Reshaping a Minibinder for a Methanoregula Receiver Protein

The target is a response regulator receiver protein from Methanoregula, possibly just one domain of it. The site is largely helical, with aromatic side chains set among charged ones.

Target sequence: MIPILYVDDDPGLLEICTLFFERTGEIEIDTASSVYEANKKMSSHSYECIIADYQMPGMNGIQFLQELRSRGNMTPFILFTSYNDDDSIKEAAYRRGAFSVVGKNSAEKNTIRTLIRTVYWAVLYDKDSKRSECLDPDTHQVRQEDNYERNRKDIDREPVRSEI

Starting minibinder, 84 residues: MFFKKFKNEEERKEFKEIFFEAMDTKEEILKRLRKKGDIEKEREVRKIFDSYMQKIYDYAEEYGDTEQAIKALKELLEILKEYQ

Modelled complex:
């Protein structure tokens, strides 16, 4: 199960996106109606991908992304916005490290399917990128030498690139 | 998991290798285009990349045609190389 967090102040979108994500049978979705609620959930749960709306009360989705990155949280981030034809919003999101910007402006089923597919690609790329970007001396030195589950044969069918 | 539709570890490894090359190539191209200020070309590359990734997902997951998924991913990589 892939744990994700979806942040949006629209309760209808939270409900219908939850339905679609749960139907995959592979994604466990938590929702938050504000950045404040999202931060509280992240303090007690680990997520492999974050989806956030742009326009929210208090802190917009790009400010949220900037805050996450400023504290070292590199979780894949997808901006899910009705402003997807605004180049300045998209550039700001990408410059701050968003994986993708997905638009809300098409038919709900196609839009949500696009979002689900984007989550899969973001999670896949992040797992290998974290391995190749492991420059932290503590993380780099401790992994793999002794007793890491990642190298154990009983963890996954692909021990080198597995989703351990 | 996403890769359970793939026939064996060799096929999964092939897909992953090409996928990571395509992702890295896209990022290199976009970084160069942004530095040049070529917004239209940057948008073009993102549109092509996103369109292919949606189709590749469908080939593998909805259609169960992992050979076509790998073929499409190879096609994407060749297209991206023309932008380098």
């Amino acid at each position: 199960m892939i744990p994700i967090l979806y942040v949006d102040d629209d309760p209808g979108l939270l409900e219908i996106c939850t339905l679609f994500f749960e139907r995959t049978g592979e994604i466990e979705i938590d929702t938050a109606s504000s950045v404040y609620e999202a931060n509280k959930k992240m303090s007690s749960h680990s997520y492999e991908c974050i989806i956030a709306d742009y326009q929210m009360p208090g802190m917009n989705g790009i400010q949220f992304l900037q805050e996450l990155r400023s504290r070292g949280n590199m979780t894949p981030f997808i901006l899910f916005t009705s402003y997807n034809d605004d180049d300045s919003i998209k550039e700001a999101a990408y410059r701050r490290g968003a994986f993708s910007v997905v638009g809300k402006n098409s038919a709900e089923k196609n839009t949500i399917r696009t979002l689900i597919r984007t989550v899969y690609w973001a999670v896949l790329y992040d797992k290998d990128s974290k391995r190749s970007e492991c420059l932290d001396p503590d993380t780099h030195q401790v992994r793999q030498e002794d007793n890491y589950e990642r190298n154990r044969k009983d963890i996954d069918r692909e021990p080198v690139r597995s989703e351990i | 998991m996403f890769f359970k539709k793939f026939k064996n570890e060799e096929e999964r490894k092939e897909f992953k290798e090409i996928f990571f090359e395509a992702m890295d190539t896209k990022e290199e191209i976009l970084k160069r285009l942004r530095k040049k200020g070529d917004i239209e070309k940057e948008r073009e590359v993102r549109k092509i990349f996103d369109s292919y990734m949606q189709k590749i997902y469908d080939y593998a997951e909805e259609y169960g045609d992992t050979e076509q998924a790998i073929k499409a991913l190879k096609e994407l990589l060749e297209i991206l190389k023309e932008y380098q």

None of these binders has been made or assayed; all structures and outcomes are computed. Each variant is built from the best design so far, the incumbent, and compared with it. Mutated residues belong to the binder, and the partners they touch belong to the target.

1. Would you order Phe15Tyr/Met23Arg, expecting better binding, or worse? In the binder's first helix, Phe15 rests against the target's Trp121, and Met23 against Phe99 and Tyr125. Far worse, by prediction. The variant has no reliable placement, so any reason is an inference, but both mutations bring polar groups to hydrophobic contacts.

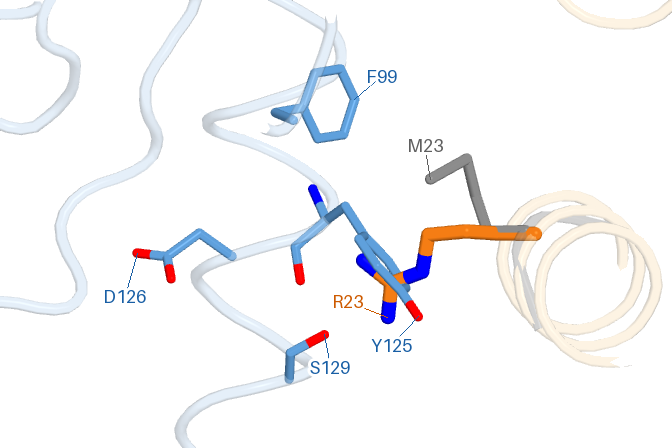
Met23Arg overlaid on the earlier pose near target Phe99 and Tyr125, with the old side chain gray, the new one orange and target residues blue. These views use one predicted model apiece and draw its polar contacts as dashes; only those that persist from model to model count as bonds in the text.

2. Does Met1Thr/Met53Phe weaken or strengthen binding? Met1 makes a backbone hydrogen bond to Glu26, while Met53, in the second helix, makes one to Trp121 and lies against it. Predicted binding weakens greatly. Thr1 keeps its bond, but the binder shifts and Phe53 touches Trp121 without one. A rigid ring may fit less well than flexible methionine.

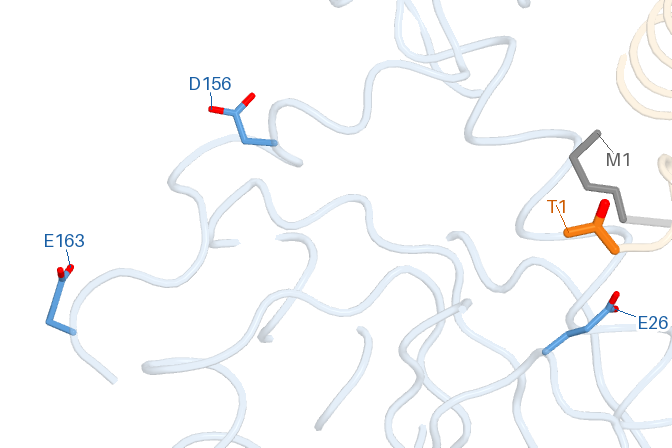
Met1Thr with target Glu26, Asp156 and Glu163.

3. Is Lys13Ala/Arg34Leu likely to gain or lose affinity? Both sit in the first helix, where Lys13 has no lasting partner and Arg34 grazes Tyr94. Likely neither; computed affinity holds, and the incumbent stays. In a shifted pose, Leu34 meets Tyr94 and makes a backbone hydrogen bond to Arg95, without evident net benefit.

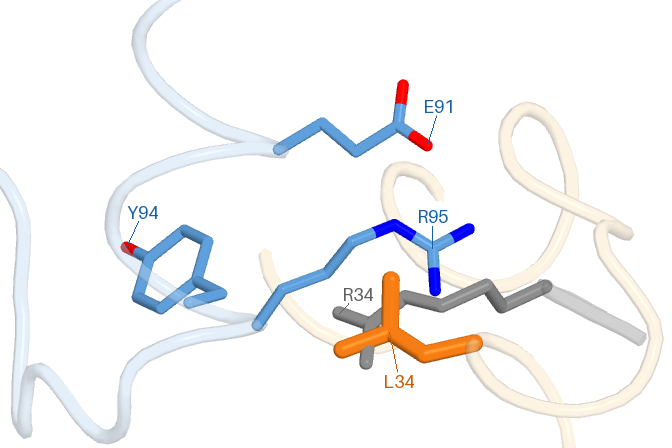
Arg34Leu with target Glu91, Tyr94 and Arg95.

4. Does Met23Phe/Glu62Val compromise binding? Met23 contacts Phe99 and Tyr125, and Glu62, in the second helix, forms a salt bridge with Arg113. Yes, modelled binding drops. The binder moves, with Phe23 keeping both aromatic partners and its Met1 settling against Glu26, but Val62 has no steady contact. The missing bridge or the bulkier ring could be responsible.

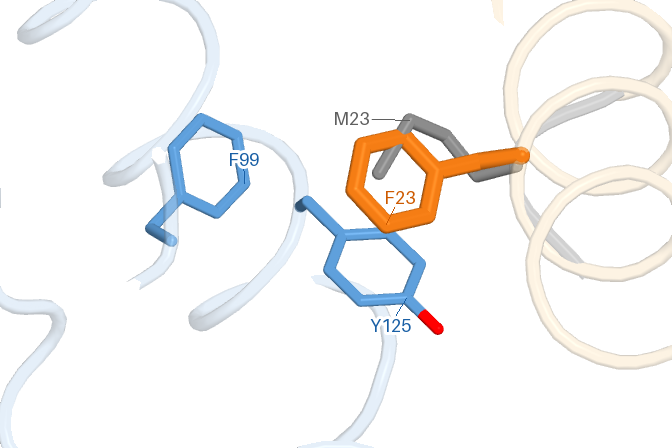
Met23Phe near target Phe99 and Tyr125, with the old binder overlaid on the new pose.

5. Is the interaction likely to be reinforced by Phe3Ala/Glu9Gln? Phe3, in the opening loop, leans on Leu124; Glu9, in the first helix, has no regular partner. No, it is predicted to be badly undermined. The pose changes and neither new residue holds a contact. Removing the ring plausibly uncovers a hydrophobic patch that alanine cannot reach.

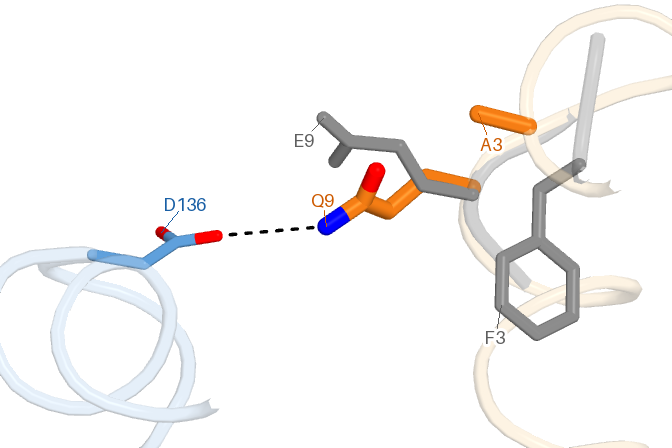
Phe3Ala/Glu9Gln and target Asp136, with the old binder overlaid on the new pose.

6. Should Phe2Trp/Tyr57Met bind better or worse? Phe2, in the loop, touches Trp121, and Tyr57, in the second helix, spans Arg117, Tyr120 and Trp121. Much worse, in the prediction. Trp2 reaches Tyr120 and Trp121; Met57 adds a backbone hydrogen bond to Arg117 but gives up Tyr120. As the binder shifts, its Arg43 and Glu61 gain salt bridges to Glu91 and Arg117, while its Met53 loses the bond to Trp121 and its Gln54 stops packing against Arg117. The extra bridges apparently cannot repay the disturbed fit.

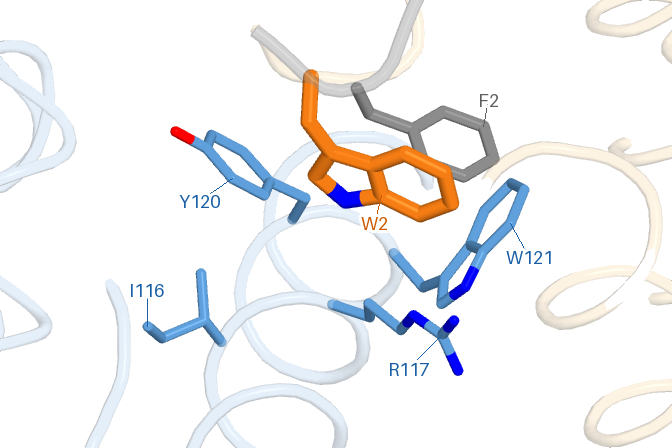
Phe2Trp near target Arg117, Tyr120 and Trp121, with the old binder overlaid on the new pose.

7. Does Met1Ser/Leu30Ala weaken or strengthen binding? Met1 has its backbone bond to Glu26, and Leu30, in the first helix, has no persistent contact. Predicted binding strengthens, and this variant becomes the incumbent. Ser1 only brushes Glu26; in the adjusted pose, binder Arg34 meets Glu91 and binder Phe20 leaves Asp128. Smaller side chains may let the binder settle differently, though the contacts do not clearly explain the gain.

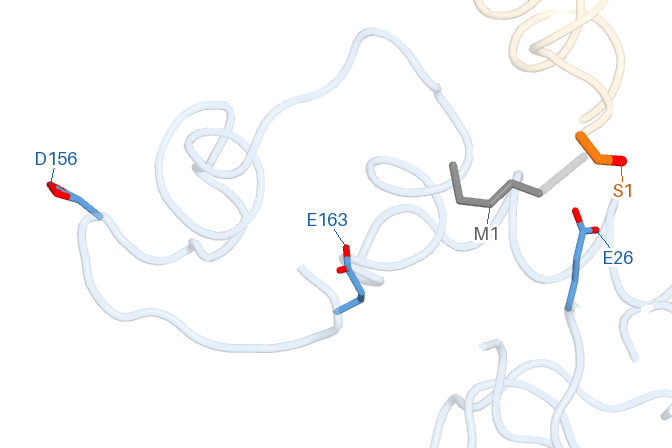
Met1Ser with target Glu26, Asp156 and Glu163.

8. Will Asp24Tyr/Glu27Gln gain or lose affinity? In the incumbent's first helix, Asp24 hydrogen-bonds to Tyr125 and pairs with Lys127, while Glu27 lacks a steady partner. It is expected to lose a great deal. The binder moves, and both new residues lie against Cys134. That probably makes a poor substitute for the small carboxylate's hydrogen bond and salt bridge.

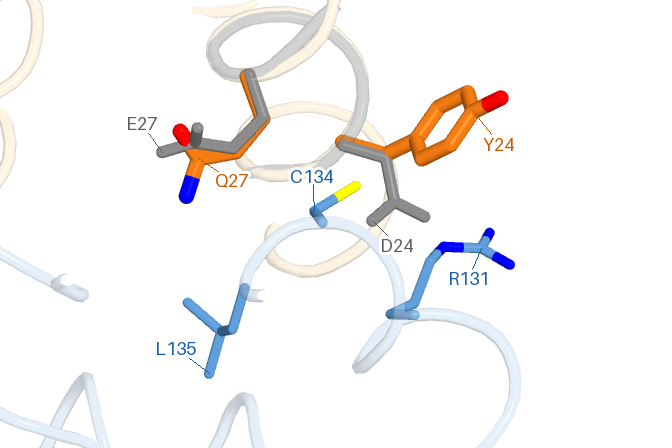
Asp24Tyr/Glu27Gln near target Arg131, Cys134 and Leu135, with the old binder overlaid on the new pose.

9. Does Arg43Asn/Arg46Val compromise binding? In the second helix, Arg43 bridges to Asp87, close to the like-charged Lys90, and Arg46 lies against Tyr94. Yes, severely, as modelled. Asn43 touches and hydrogen-bonds to Asp87, Val46 still meets Tyr94, and a shift brings binder Phe20 to Asp128 and binder Ile39 to Glu91. The arginines' charge or reach may matter more than these additions.

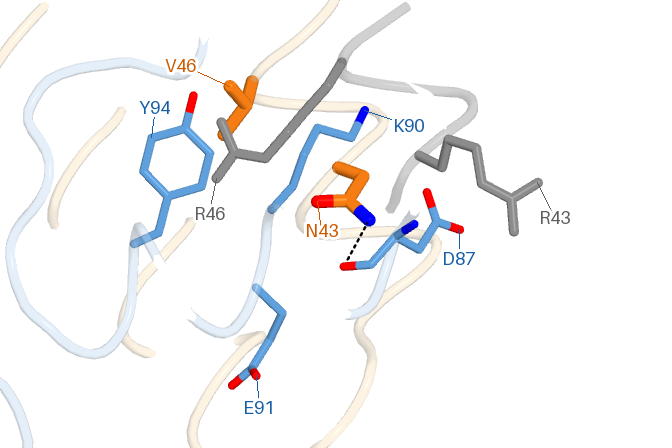
Arg43Asn/Arg46Val with target Asp87, Lys90, Glu91 and Tyr94.

10. Is Glu9Lys/Arg46Met likely to reinforce the interaction? Glu9 now sits near the similarly negative Asp136 and Asp138, touching the latter, and Arg46 contacts Tyr94. No, the computed interaction suffers heavily. Lys9 finds no lasting partner, while Met46 stays on Tyr94. Hydrophobic contact alone may be insufficient at position 46, although the paired mutation leaves that uncertain.

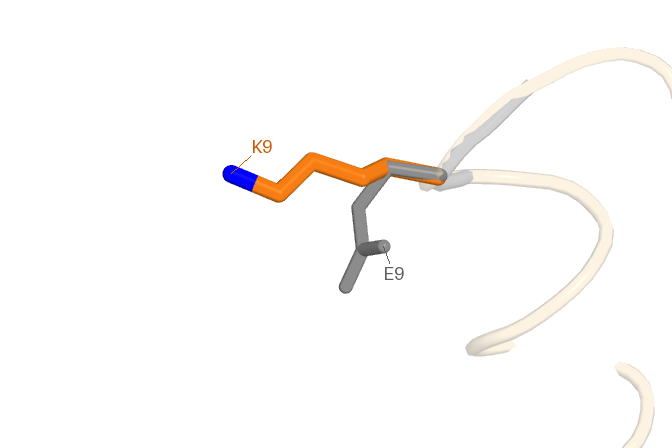
Glu9Lys, with the old binder overlaid on the new pose and no target residue near enough to draw.

11. If you ordered Phe3Trp/Arg46Lys, would you expect better or worse binding? Phe3 rests on Leu124 and Arg46 on Tyr94. Far worse is the prediction, and no dependable pose emerges. Tryptophan may be too large, or lysine may miss arginine's flat guanidinium group despite keeping the charge.

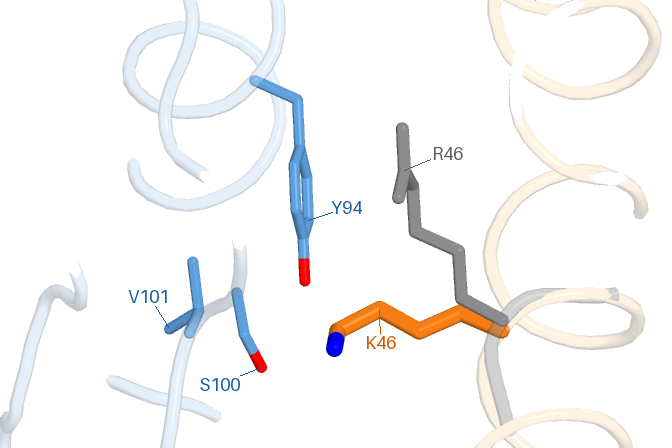
Arg46Lys overlaid on the earlier pose near target Tyr94, Ser100 and Val101.

12. Does Phe3Leu/Phe20Ile weaken or strengthen binding? Phe3 touches Leu124, and Phe20, in the first helix, touches Tyr125 and Lys127. Neither; predicted binding is about level, and the incumbent remains. With the pose altered, Leu3 skims Leu124, Ile20 meets Tyr125 and Asp128, and binder Gln54 loses its packing against Arg117. Medium-sized hydrophobic residues seem adequate substitutes for these rings.

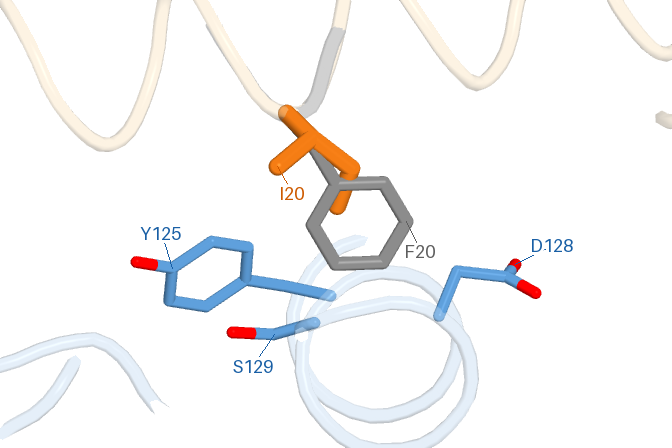
Phe20Ile near target Tyr125, Asp128 and Ser129, with the old binder overlaid on the new pose.

13. Is affinity likely to rise or fall with Asp50Asn/Tyr57Ile? Asp50, in the second helix, just reaches Ser100, while Tyr57 covers Arg117, Tyr120 and Trp121. It is predicted to fall steeply. There is no trustworthy pose to inspect, but as with methionine earlier, isoleucine may be unable to replace tyrosine's broad ring.

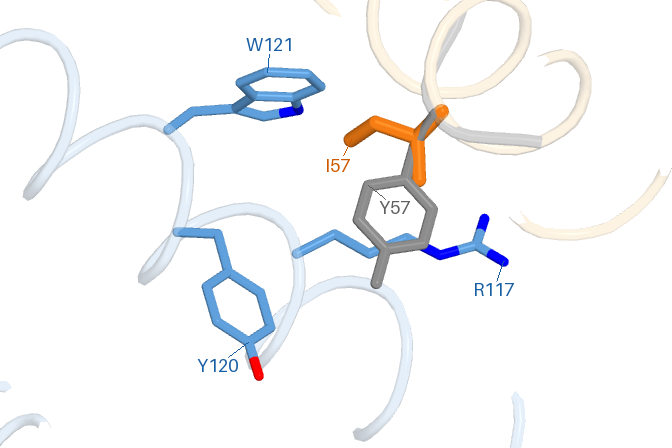
Tyr57Ile overlaid on the earlier pose near target Arg117, Tyr120 and Trp121.

14. Does Arg12Lys/Glu27Asn compromise binding? In the first helix, Arg12 forms a salt bridge with Asp138, and Glu27 has no stable contact. No, modelled binding improves, making this the incumbent. Lys12 gives up the bridge, and Asn27 settles against Ile164. A shorter, neutral side chain may suit the target's acidic chain end, but neither mutation can be credited alone.

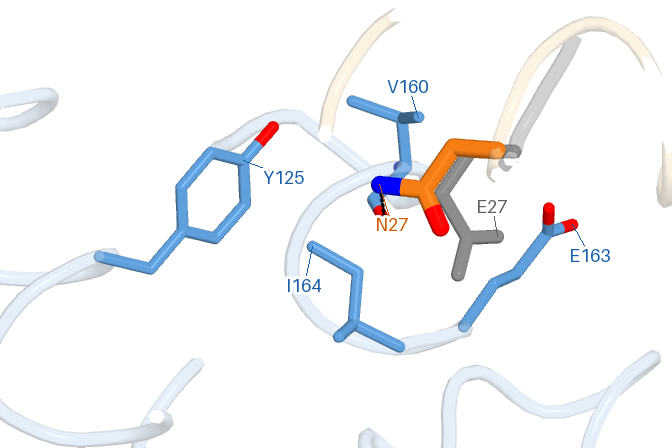
Glu27Asn with target Tyr125, Val160, Glu163 and Ile164.

15. Would Glu42Ala/Met53Leu reinforce the interaction? Glu42, in the second helix, grazes Tyr94, and Met53 has its packing and backbone bond with Trp121. No, predicted binding is sharply undermined. Ala42 loses contact, and Leu53 touches Trp121 without the bond. Binder Arg34 gains a bridge to Glu91, while binder Ile39 leaves Asp87. Phenylalanine also lost that bond, suggesting that unbranched methionine fits particularly well.

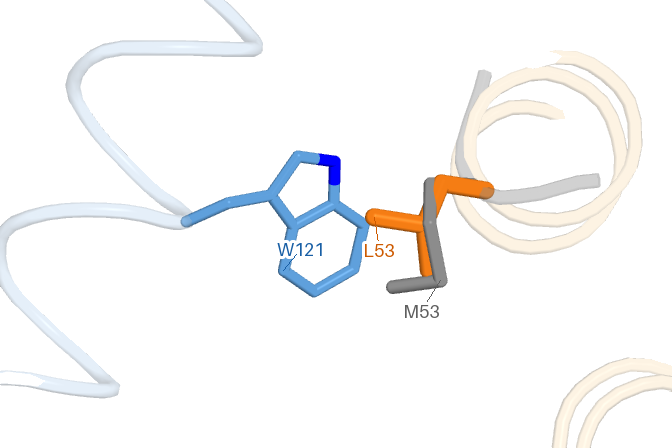
Met53Leu with target Trp121.

16. Should Phe15Ile/Asp58Ile bind better or worse? Phe15 lies against Trp121, and Asp58, in the second helix, pairs with Arg117. Much worse, as computed. No convincing placement is found, so contacts cannot explain it; losing an aromatic contact, a salt bridge or both is a plausible cause.

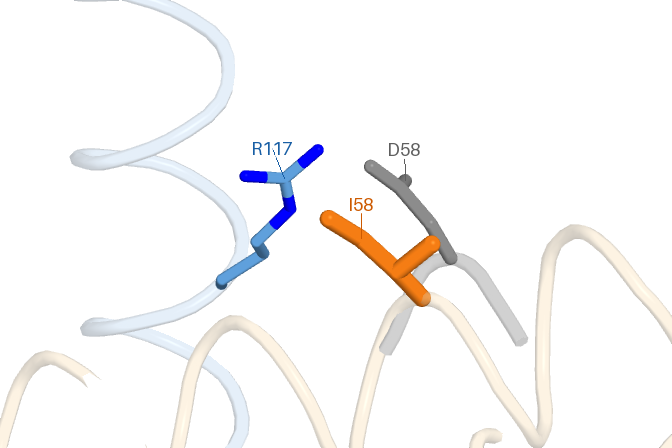
Asp58Ile with target Arg117.

The best design overall is variant 14, which carries Met1Ser/Arg12Lys/Glu27Asn/Leu30Ala. It is predicted to bind far better than the start, with a confidently modelled interface.

Final sequence: SFFKKFKNEEEKKEFKEIFFEAMDTKNEIAKRLRKKGDIEKEREVRKIFDSYMQKIYDYAEEYGDTEQAIKALKELLEILKEYQ

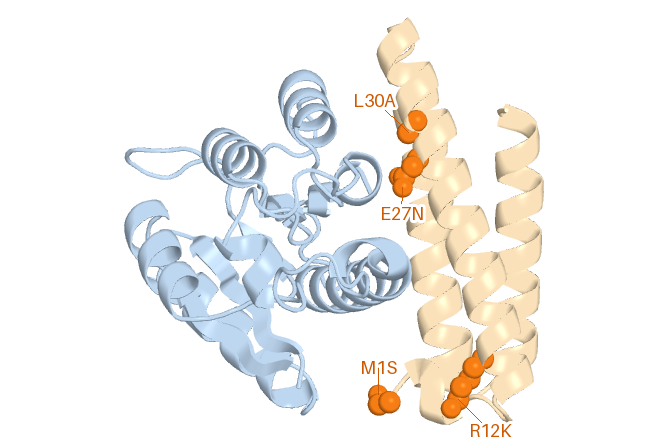
The final complex, with the target pale blue, the binder pale orange and side chains that differ from the start as orange spheres.

What, then, does this target want? The predictions favor hydrophobic cover for its Trp121, supplied by binder Phe2, Phe15, Phe19, Met53, Ile56 and Tyr57, especially a flexible chain at 53 and rings at 15 and 57. Binder positions 3, 20 and 23 extend that cover over target Leu124, Tyr125 and Phe99, with leucine at 3 and isoleucine at 20 tolerated together.

Around this core, they favor matched polar partners: binder Asp24 with Tyr125, Asp58 with Arg117, Arg43 with Asp87, and Arg34 and Arg46 with Tyr94 and Glu163. Small residues at 1 and 30 are favored as a pair, as are Lys12 and Asn27. They argue against adding charge to the hydrophobic patch, placing very small or very large residues at 3, and replacing Arg46, Met53 or Tyr57. Because every variant changes two residues, each single-position preference remains an inference.